Client: How does a binder grip a greasy patch of helix surrounded by both acidic and basic side chains? That is the problem posed by this site on the Fe-S protein assembly co-chaperone HscB, from a Chitinophagaceae bacterium.

The target sequence is: MNYFELFDIPETLHVDKNELSQKYFALQKKYHPDFFSNASEDEQAEVLEKSSLINKGYKIFLDGDETIKYVLEIKGLMEQEEKYDLPPDFLIEMMELNESLADIDDSSLEEAETNISQLEKHLYDKVQNIIEDYNETNTTNEQLLQVKDYYYKKKYLKRILERLDGIRNIATQN

The starting minibinder is: SELRREIYRLAKKQRKVNRKLIAVERKIAANGGPDEELQREARRLSRELQKGGRELQDVFDAWLDQ

A model of the two together, with the target as the first chain:
Amino acid sequence: MNYFELFDIPETLHVDKNELSQKYFALQKKYHPDFFSNASEDEQAEVLEKSSLINKGYKIFLDGDETIKYVLEIKGLMEQEEKYDLPPDFLIEMMELNESLADIDDSSLEEAETNISQLEKHLYDKVQNIIEDYNETNTTNEQLLQVKDYYYKKKYLKRILERLDGIRNIATQN
Amino acid sequence: SELRREIYRLAKKQRKVNRKLIAVERKIAANGGPDEELQREARRLSRELQKGGRELQDVFDAWLDQ
């Protein structure tokens, strides 16, 4: 049983947050350990295990990137500790972008943030229809490999954004 | 830095290998039947591309993590 089956949500690359909250609340009412304090030790252990799985699935489905990773894993297209080889031109672009952060001052900080956001949007636009139109029976592995490429490219952009956030915090303290 | 220069060197090498592979694949597609020499060259270049891609990614990750 996977998390989509546990939550009674059709397999998707993007889980609607309102539906997720409703399903999570229903599962909490059914399996919360506090409601089984008088149950047998075996039943309490089963409920604790189920509650743990519910919480893990909830955390995954709240995060769009973790949802993508999970779908790719259950489809056999991604391994848990996989190293992924990105295109040379993208790696050069990431290196040059990261190096440009060393010269950022207050006047160029907003421009850097805008440029990174535009790049992330450009990456998403390439796979938006695949993610939004995902269908367990019709979406091809070739399409999912494009989503996998997006996942890893976004992961590197997030690391660069974290460095930019560090620069912003230093600037606001001084 | 040494890692930065290595990244540029490996990226250039990788692009060159990829261009060679694309050229061989175009010859295979244009050929009227199987050509063992062209297919062998394509497999060799594909293996070289895979090895070079891993090497480049490892050096990039090391540079990013420093």

Consultant: It has to cover the nonpolar surface while accommodating the charges around it. All structures and outcomes here are computed predictions, untested by experiment. The binder has 66 residues, so every higher number I mention belongs to the target.

Initially, I7, Y8, A11 and Q14 on the binder's first helix cover the target's P88, I92 and M95. On its second helix, L56, F60 and W63 extend that cover across L91 and M94. Salt bridges line the edges.

Client: What do A11L and D65L do?

Consultant: Predicted binding is much weaker. In the parent sequence, the best design so far, A11 rests on the target's I92 and D65 pairs with R159. Leucines add bulk at one position and remove a charge at the other, but the candidate cannot be placed reliably, so the cause is uncertain.

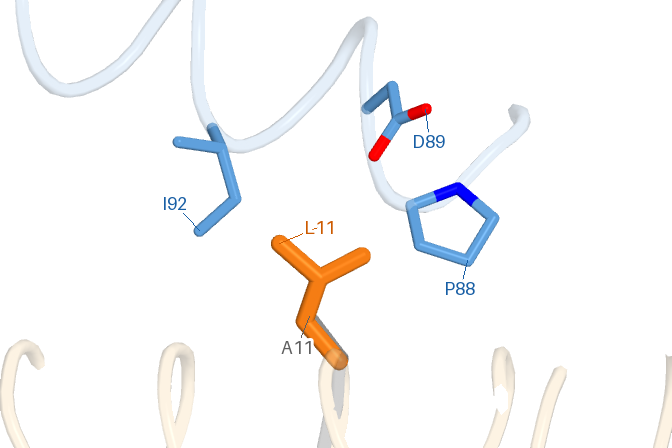
A11L is laid onto the earlier pose near target P88, D89 and I92, with the old side chain gray, the new one orange and target residues blue. Each close-up shows one of several predicted models, with close polar atoms joined by dashes; the description keeps to bonds found in a majority of the models.

Client: How about G53H with F60Y?

Consultant: That pair is expected to hurt. H53 reaches P88, and Y60 keeps the phenylalanine's packing while hydrogen bonding to N98 and Y156. However, the binder's D61 loses its hydrogen bond to Y156, and R54 its backbone bond to D85. The new contacts may come at their neighbours' expense.

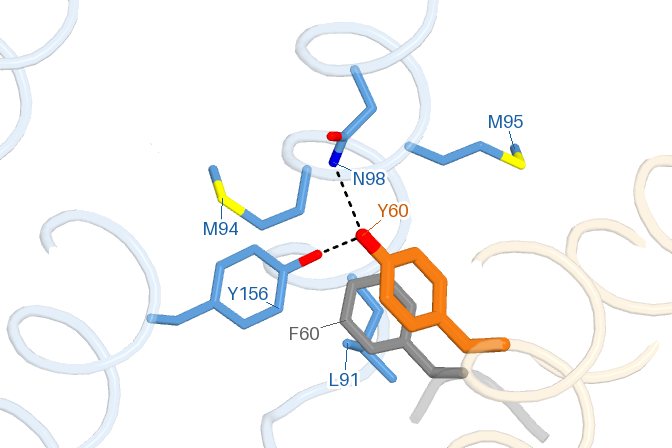
F60Y is shown with target L91, M94, M95, N98 and Y156.

Client: And R15H alone?

Consultant: Predicted binding is stronger, and H15 enters the parent sequence. On the first helix, a salt bridge to the target's D89 becomes a hydrogen bond, while R54 gains packing against D85 and Q57 against L91. Perhaps replacing the long arginine lets the binder settle more closely.

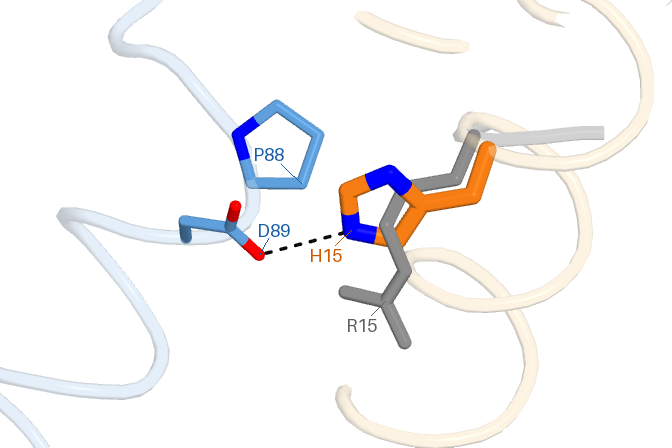
R15H is shown beside target P88 and D89.

Client: What happens with F60M and D65Q?

Consultant: They weaken predicted binding. Methionine touches the same target residues as the ring, though it may fill the space less well. Q65 gives up the salt bridge to R159, which D61 takes over, and Q57 loses its hydrogen bond to Y156. Either mutation could be responsible.

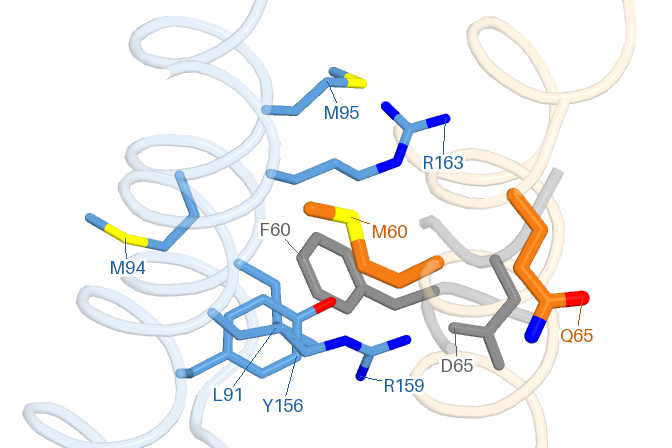
F60M and D65Q appear with target L91, M94, M95, Y156, R159 and R163.

Client: What about R4K and R54E?

Consultant: This candidate's predicted binding is weaker. K4 preserves the packing on M95 and the salt bridge to E99, whereas E54 nearly lets go of D85, the arginine's former partner. Two acids could repel, but the pair does not isolate that effect.

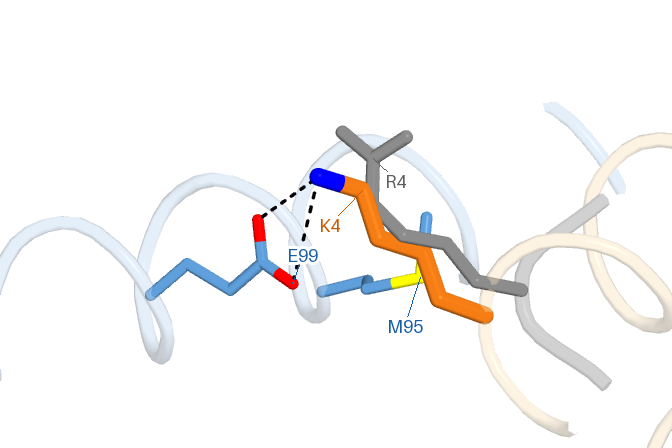
R4K is shown against target M95 and E99.

Client: Suppose R4H, A11K, H15T and D65L come together?

Consultant: They are expected to hurt badly, and no dependable binding arrangement emerges. The original residues meet the target's E99, I92, D89 and R159, respectively, so too much changes at once to single out a cause.

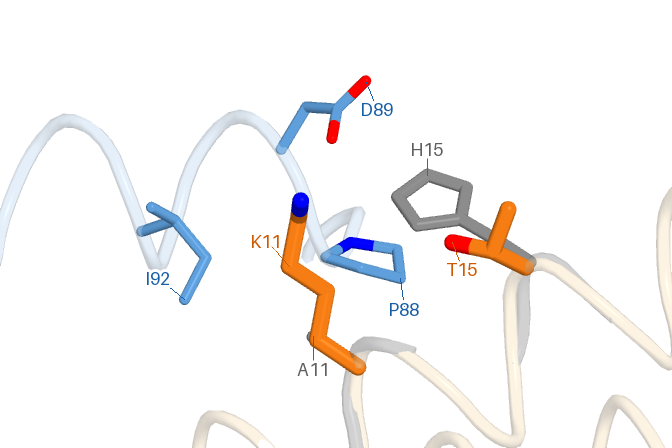
A11K and H15T are overlaid on the earlier pose near target P88, D89 and I92.

Client: How does Q14F with L64Y fare?

Consultant: Predicted binding is about level, so the parent sequence stays. F14 lies against P88 as glutamine does. Y64 keeps contact with R159 and exchanges Y156 for N98. The rings bring no evident net benefit.

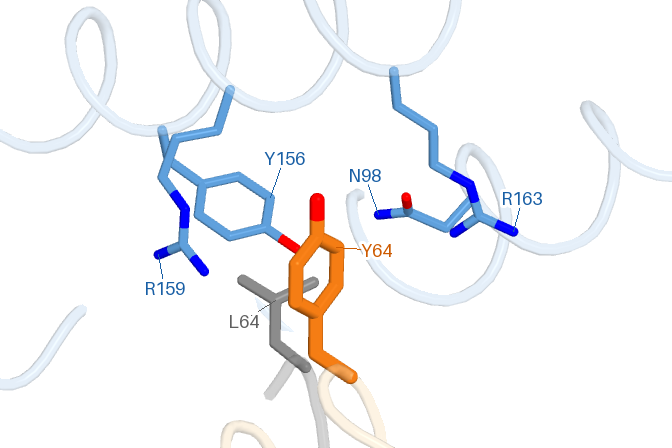
L64Y is shown among target N98, Y156, R159 and R163.

Client: And Y8W, A11F, L56M and F60L?

Consultant: Predicted binding is far weaker. L60 retains Y156 but loses L91, M94 and M95. W8 moves to E99, while F11 takes over the tyrosine's former partners and M56 shifts from P88 toward I92 and M95. The pattern suggests a binder displaced along the patch.

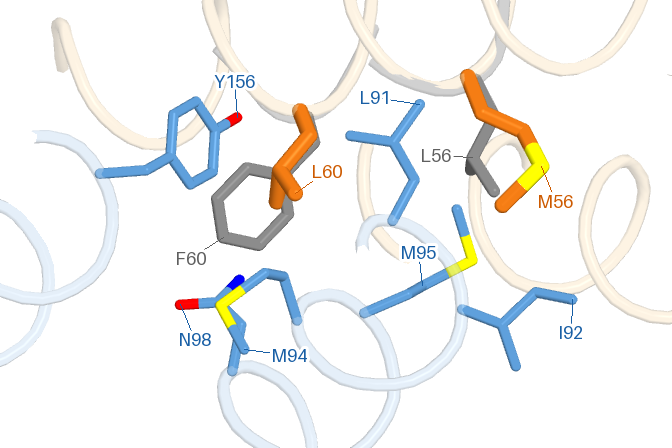
F60L and L56M appear with target L91, I92, M94, M95, N98 and Y156, with the old binder laid onto the new pose.

Client: What comes of H15M, L49Y, Q57N and D58N?

Consultant: Together they are expected to help, and all four join the parent sequence. M15 trades the hydrogen bond to D89 for packing against P88 and D89. The binder's A11 also reaches P88, which Y49 just grazes. The shorter N57 loses Y156 but still hydrogen bonds to the L86 backbone. Salt bridges from positions 58 and 65 disappear, so better coverage of the proline may outweigh those exposed charge pairs.

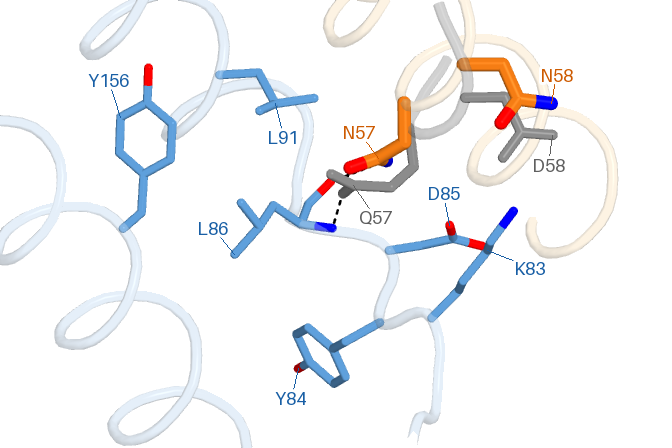
Q57N and D58N are shown with target K83, Y84, D85, L86, L91 and Y156.

Client: What about L56I, N57A, F60L and L64V?

Consultant: Predicted binding is much weaker, with no trustworthy placement. In the parent sequence, these second-helix residues span the target from its loop at D85 to Y156. Alanine cannot make the asparagine's hydrogen bond, and isoleucine and valine suit helices less well than leucine, but these are only possible causes.

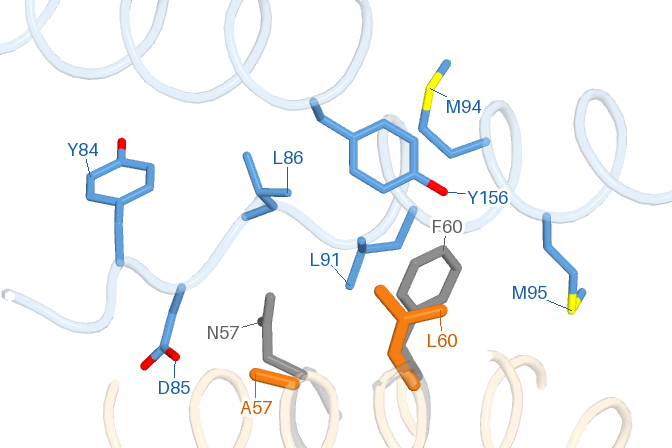
F60L and N57A are laid onto the earlier pose beside target Y84, D85, L86, L91, M94, M95 and Y156.

Client: And Q14N with K51V?

Consultant: They leave predicted binding essentially unchanged and are not kept. The shorter amide still meets P88, and position 51 has no lasting target contact either way. The binder's Y49 settles onto P88 without apparent gain.

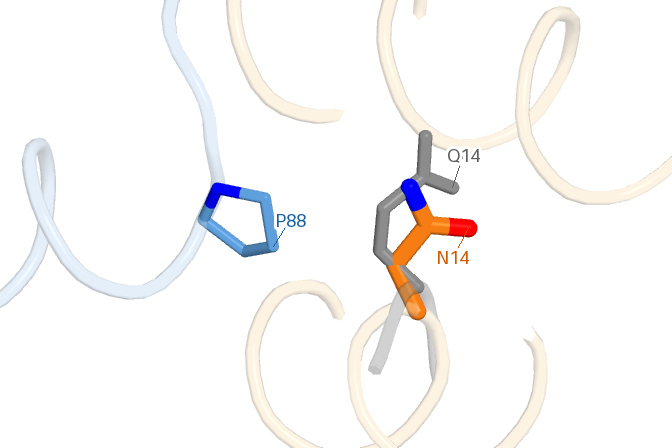
Q14N is shown next to target P88.

Client: What do I7V and L64E do?

Consultant: They strengthen predicted binding, and both carry forward. V7 keeps the isoleucine's contact with M95. Near the end of the second helix, E64 still lies against Y156, but adds a hydrogen bond to it and a salt bridge to R163. A carboxylate plausibly suits this polar, basic edge, although V7 may contribute.

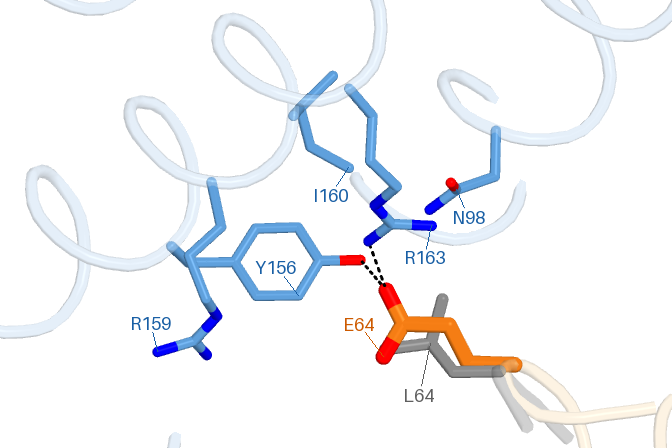
L64E is shown with target N98, Y156, R159, I160 and R163.

Client: How about Q50H and E64L?

Consultant: Those are expected to hurt. Position 50 only brushes D85 before and after, while leucine forfeits the bonds to Y156 and R163. That supports the case for glutamate, without excluding an effect of H50.

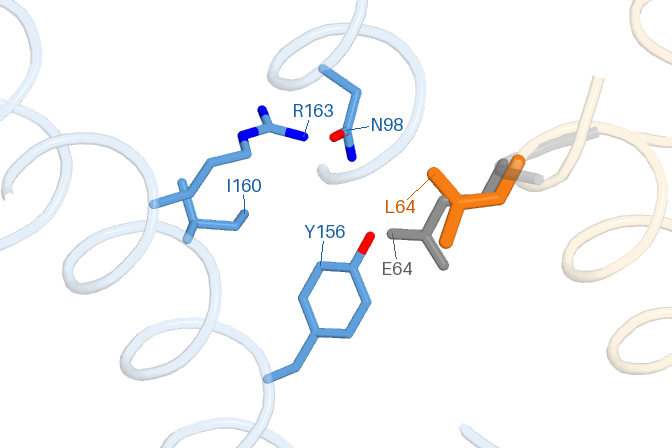
E64L is shown with target N98, Y156, I160 and R163.

Client: What happens with A11G, M15L, R54P and F60W?

Consultant: Predicted binding weakens sharply. G11 hardly reaches P88 or I92, L15 loses D89, and P54 loses both bonds to D85. W60 hydrogen bonds to the L91 backbone but leaves M95. Glycine and proline may also destabilize the binder's helices.

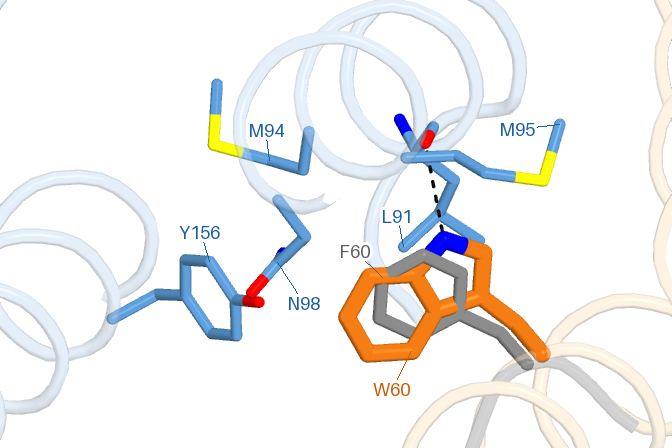
F60W appears among target L91, M94, M95, N98 and Y156.

Client: And N57F with N58Q?

Consultant: Weaker binding is predicted. F57 lies against K83, L86 and L91, but its ring cannot hydrogen bond to the loop backbone, and R54 loses its salt bridge to D85. Position 58 has little contact either way. Added grease seems a poor substitute for the amide here.

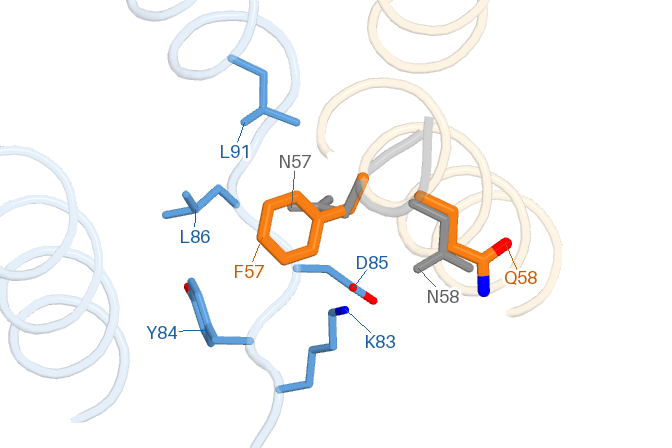
N57F and N58Q are shown by target K83, Y84, D85, L86 and L91.

Client: What about R54Y and F60L?

Consultant: They are expected to hurt greatly, and the candidate's position on the target is unresolved. It lacks both the arginine that pairs with D85 and the ring spanning L91, M94, M95 and Y156, so their effects cannot be separated.

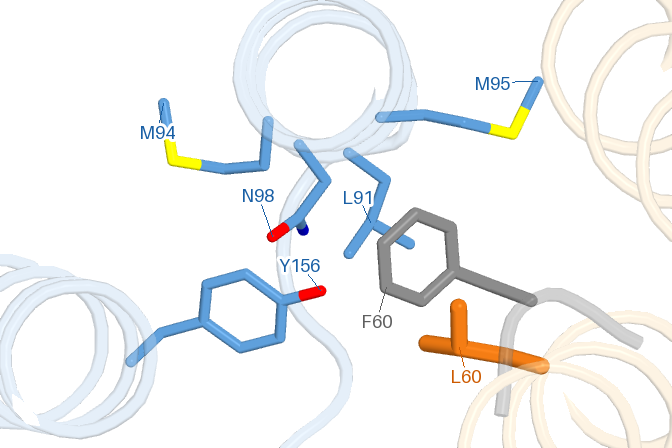
F60L is overlaid on the earlier pose with target L91, M94, M95, N98 and Y156.

Client: What does M15L do by itself?

Consultant: Predicted binding barely moves, and methionine stays. Leucine keeps P88 while losing D89, which suggests that touching this aspartate is dispensable.

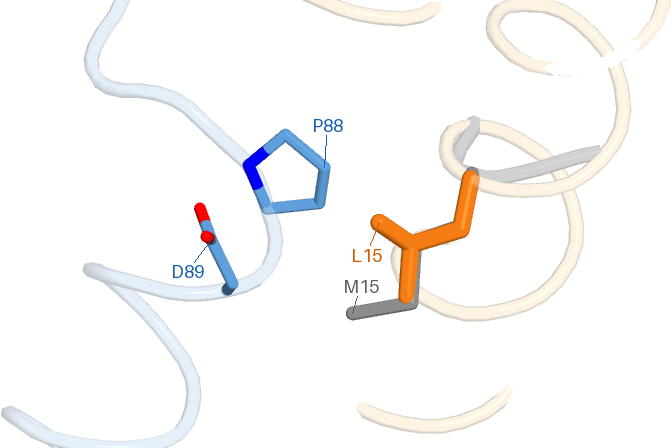
M15L is shown beside target P88 and D89.

Client: And Y8I, A11R, D61E and E64H?

Consultant: This candidate has far weaker predicted binding. I8 loses the tyrosine's hold on I92, M95 and E96, and H64 keeps Y156 but loses R163. E61 switches its salt bridge from K83 to R159. R11 gains one with D89, yet M15 comes off the target, possibly crowded out. The new charge pairs apparently cannot make up for the losses.

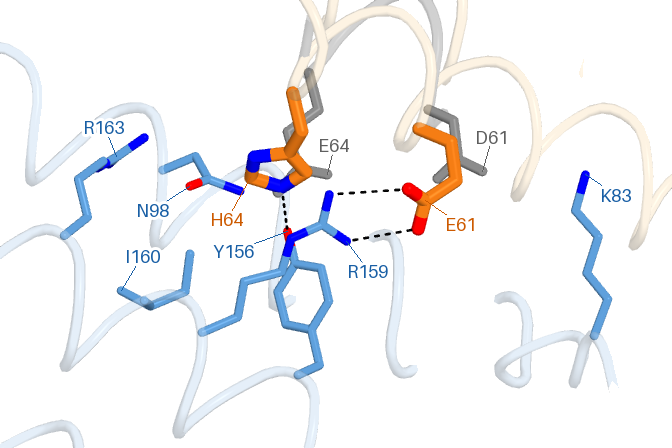
E64H and D61E appear with target K83, N98, Y156, R159, I160 and R163.

Client: How do Q50M and R54E fare?

Consultant: Predicted binding is about the same, and neither is adopted. M50 only skims D85, like glutamine. E54 loses the salt bridge to D85 but keeps the backbone hydrogen bond, and removes a positive charge from beside the target's K83. Those effects may cancel. The earlier R54E candidate loses that backbone bond too, so context seems to matter.

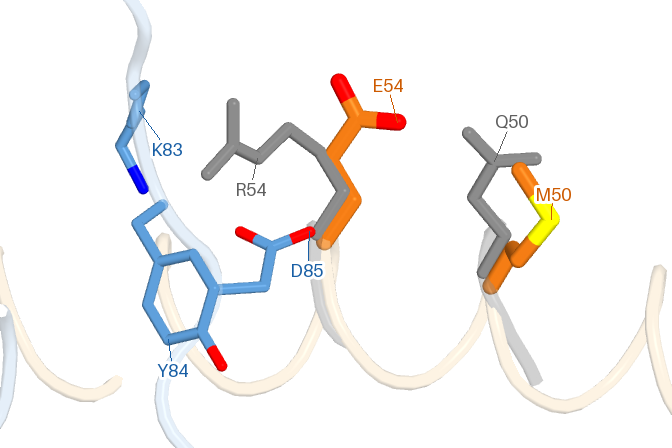
R54E and Q50M are shown near target K83, Y84 and D85.

Client: Which design comes out best overall?

Consultant: The one carrying I7V, R15M, L49Y, Q57N, D58N and L64E, whose predicted binding is much stronger than the starting design's.

Its sequence is: SELRREVYRLAKKQMKVNRKLIAVERKIAANGGPDEELQREARRLSREYQKGGRELNNVFDAWEDQ

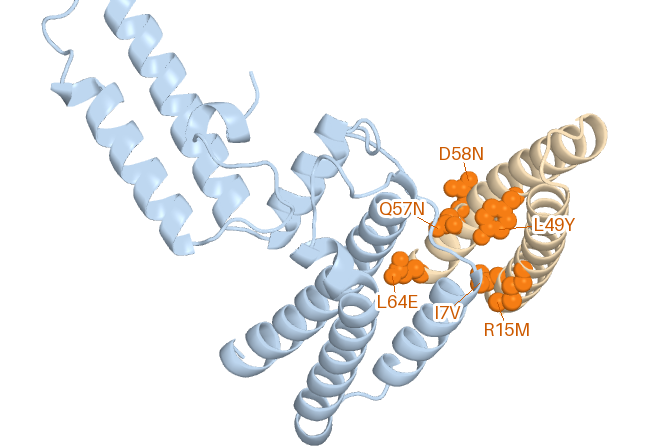
The whole final complex shows the target in pale blue and the binder in pale orange, with side chains that differ from the start as orange spheres.

Client: So what does this target want from a binder?

Consultant: The predictions favor a nonpolar centre with well-placed polar groups around it. The binder's aromatic Y8, F60 and W63, with V7, a small A11 and L56, cover the target's P88, L91, I92, M94 and M95. Methionine or leucine at binder position 15 adds cover over P88. At the edges, the favored design has an amide at 57 for the L86 backbone, glutamate at 64 for Y156 and R163, arginine at 4 for E99, and a backbone hydrogen bond between position 54 and D85. Position 14 appears tolerant.

Every candidate that replaces F60, A11 or Y8, or removes the amide at 57, has weaker predicted binding, though always alongside other mutations. The predictions therefore favor keeping those features, avoiding helix breakers at the interface, and not giving up central packing for extra salt bridges.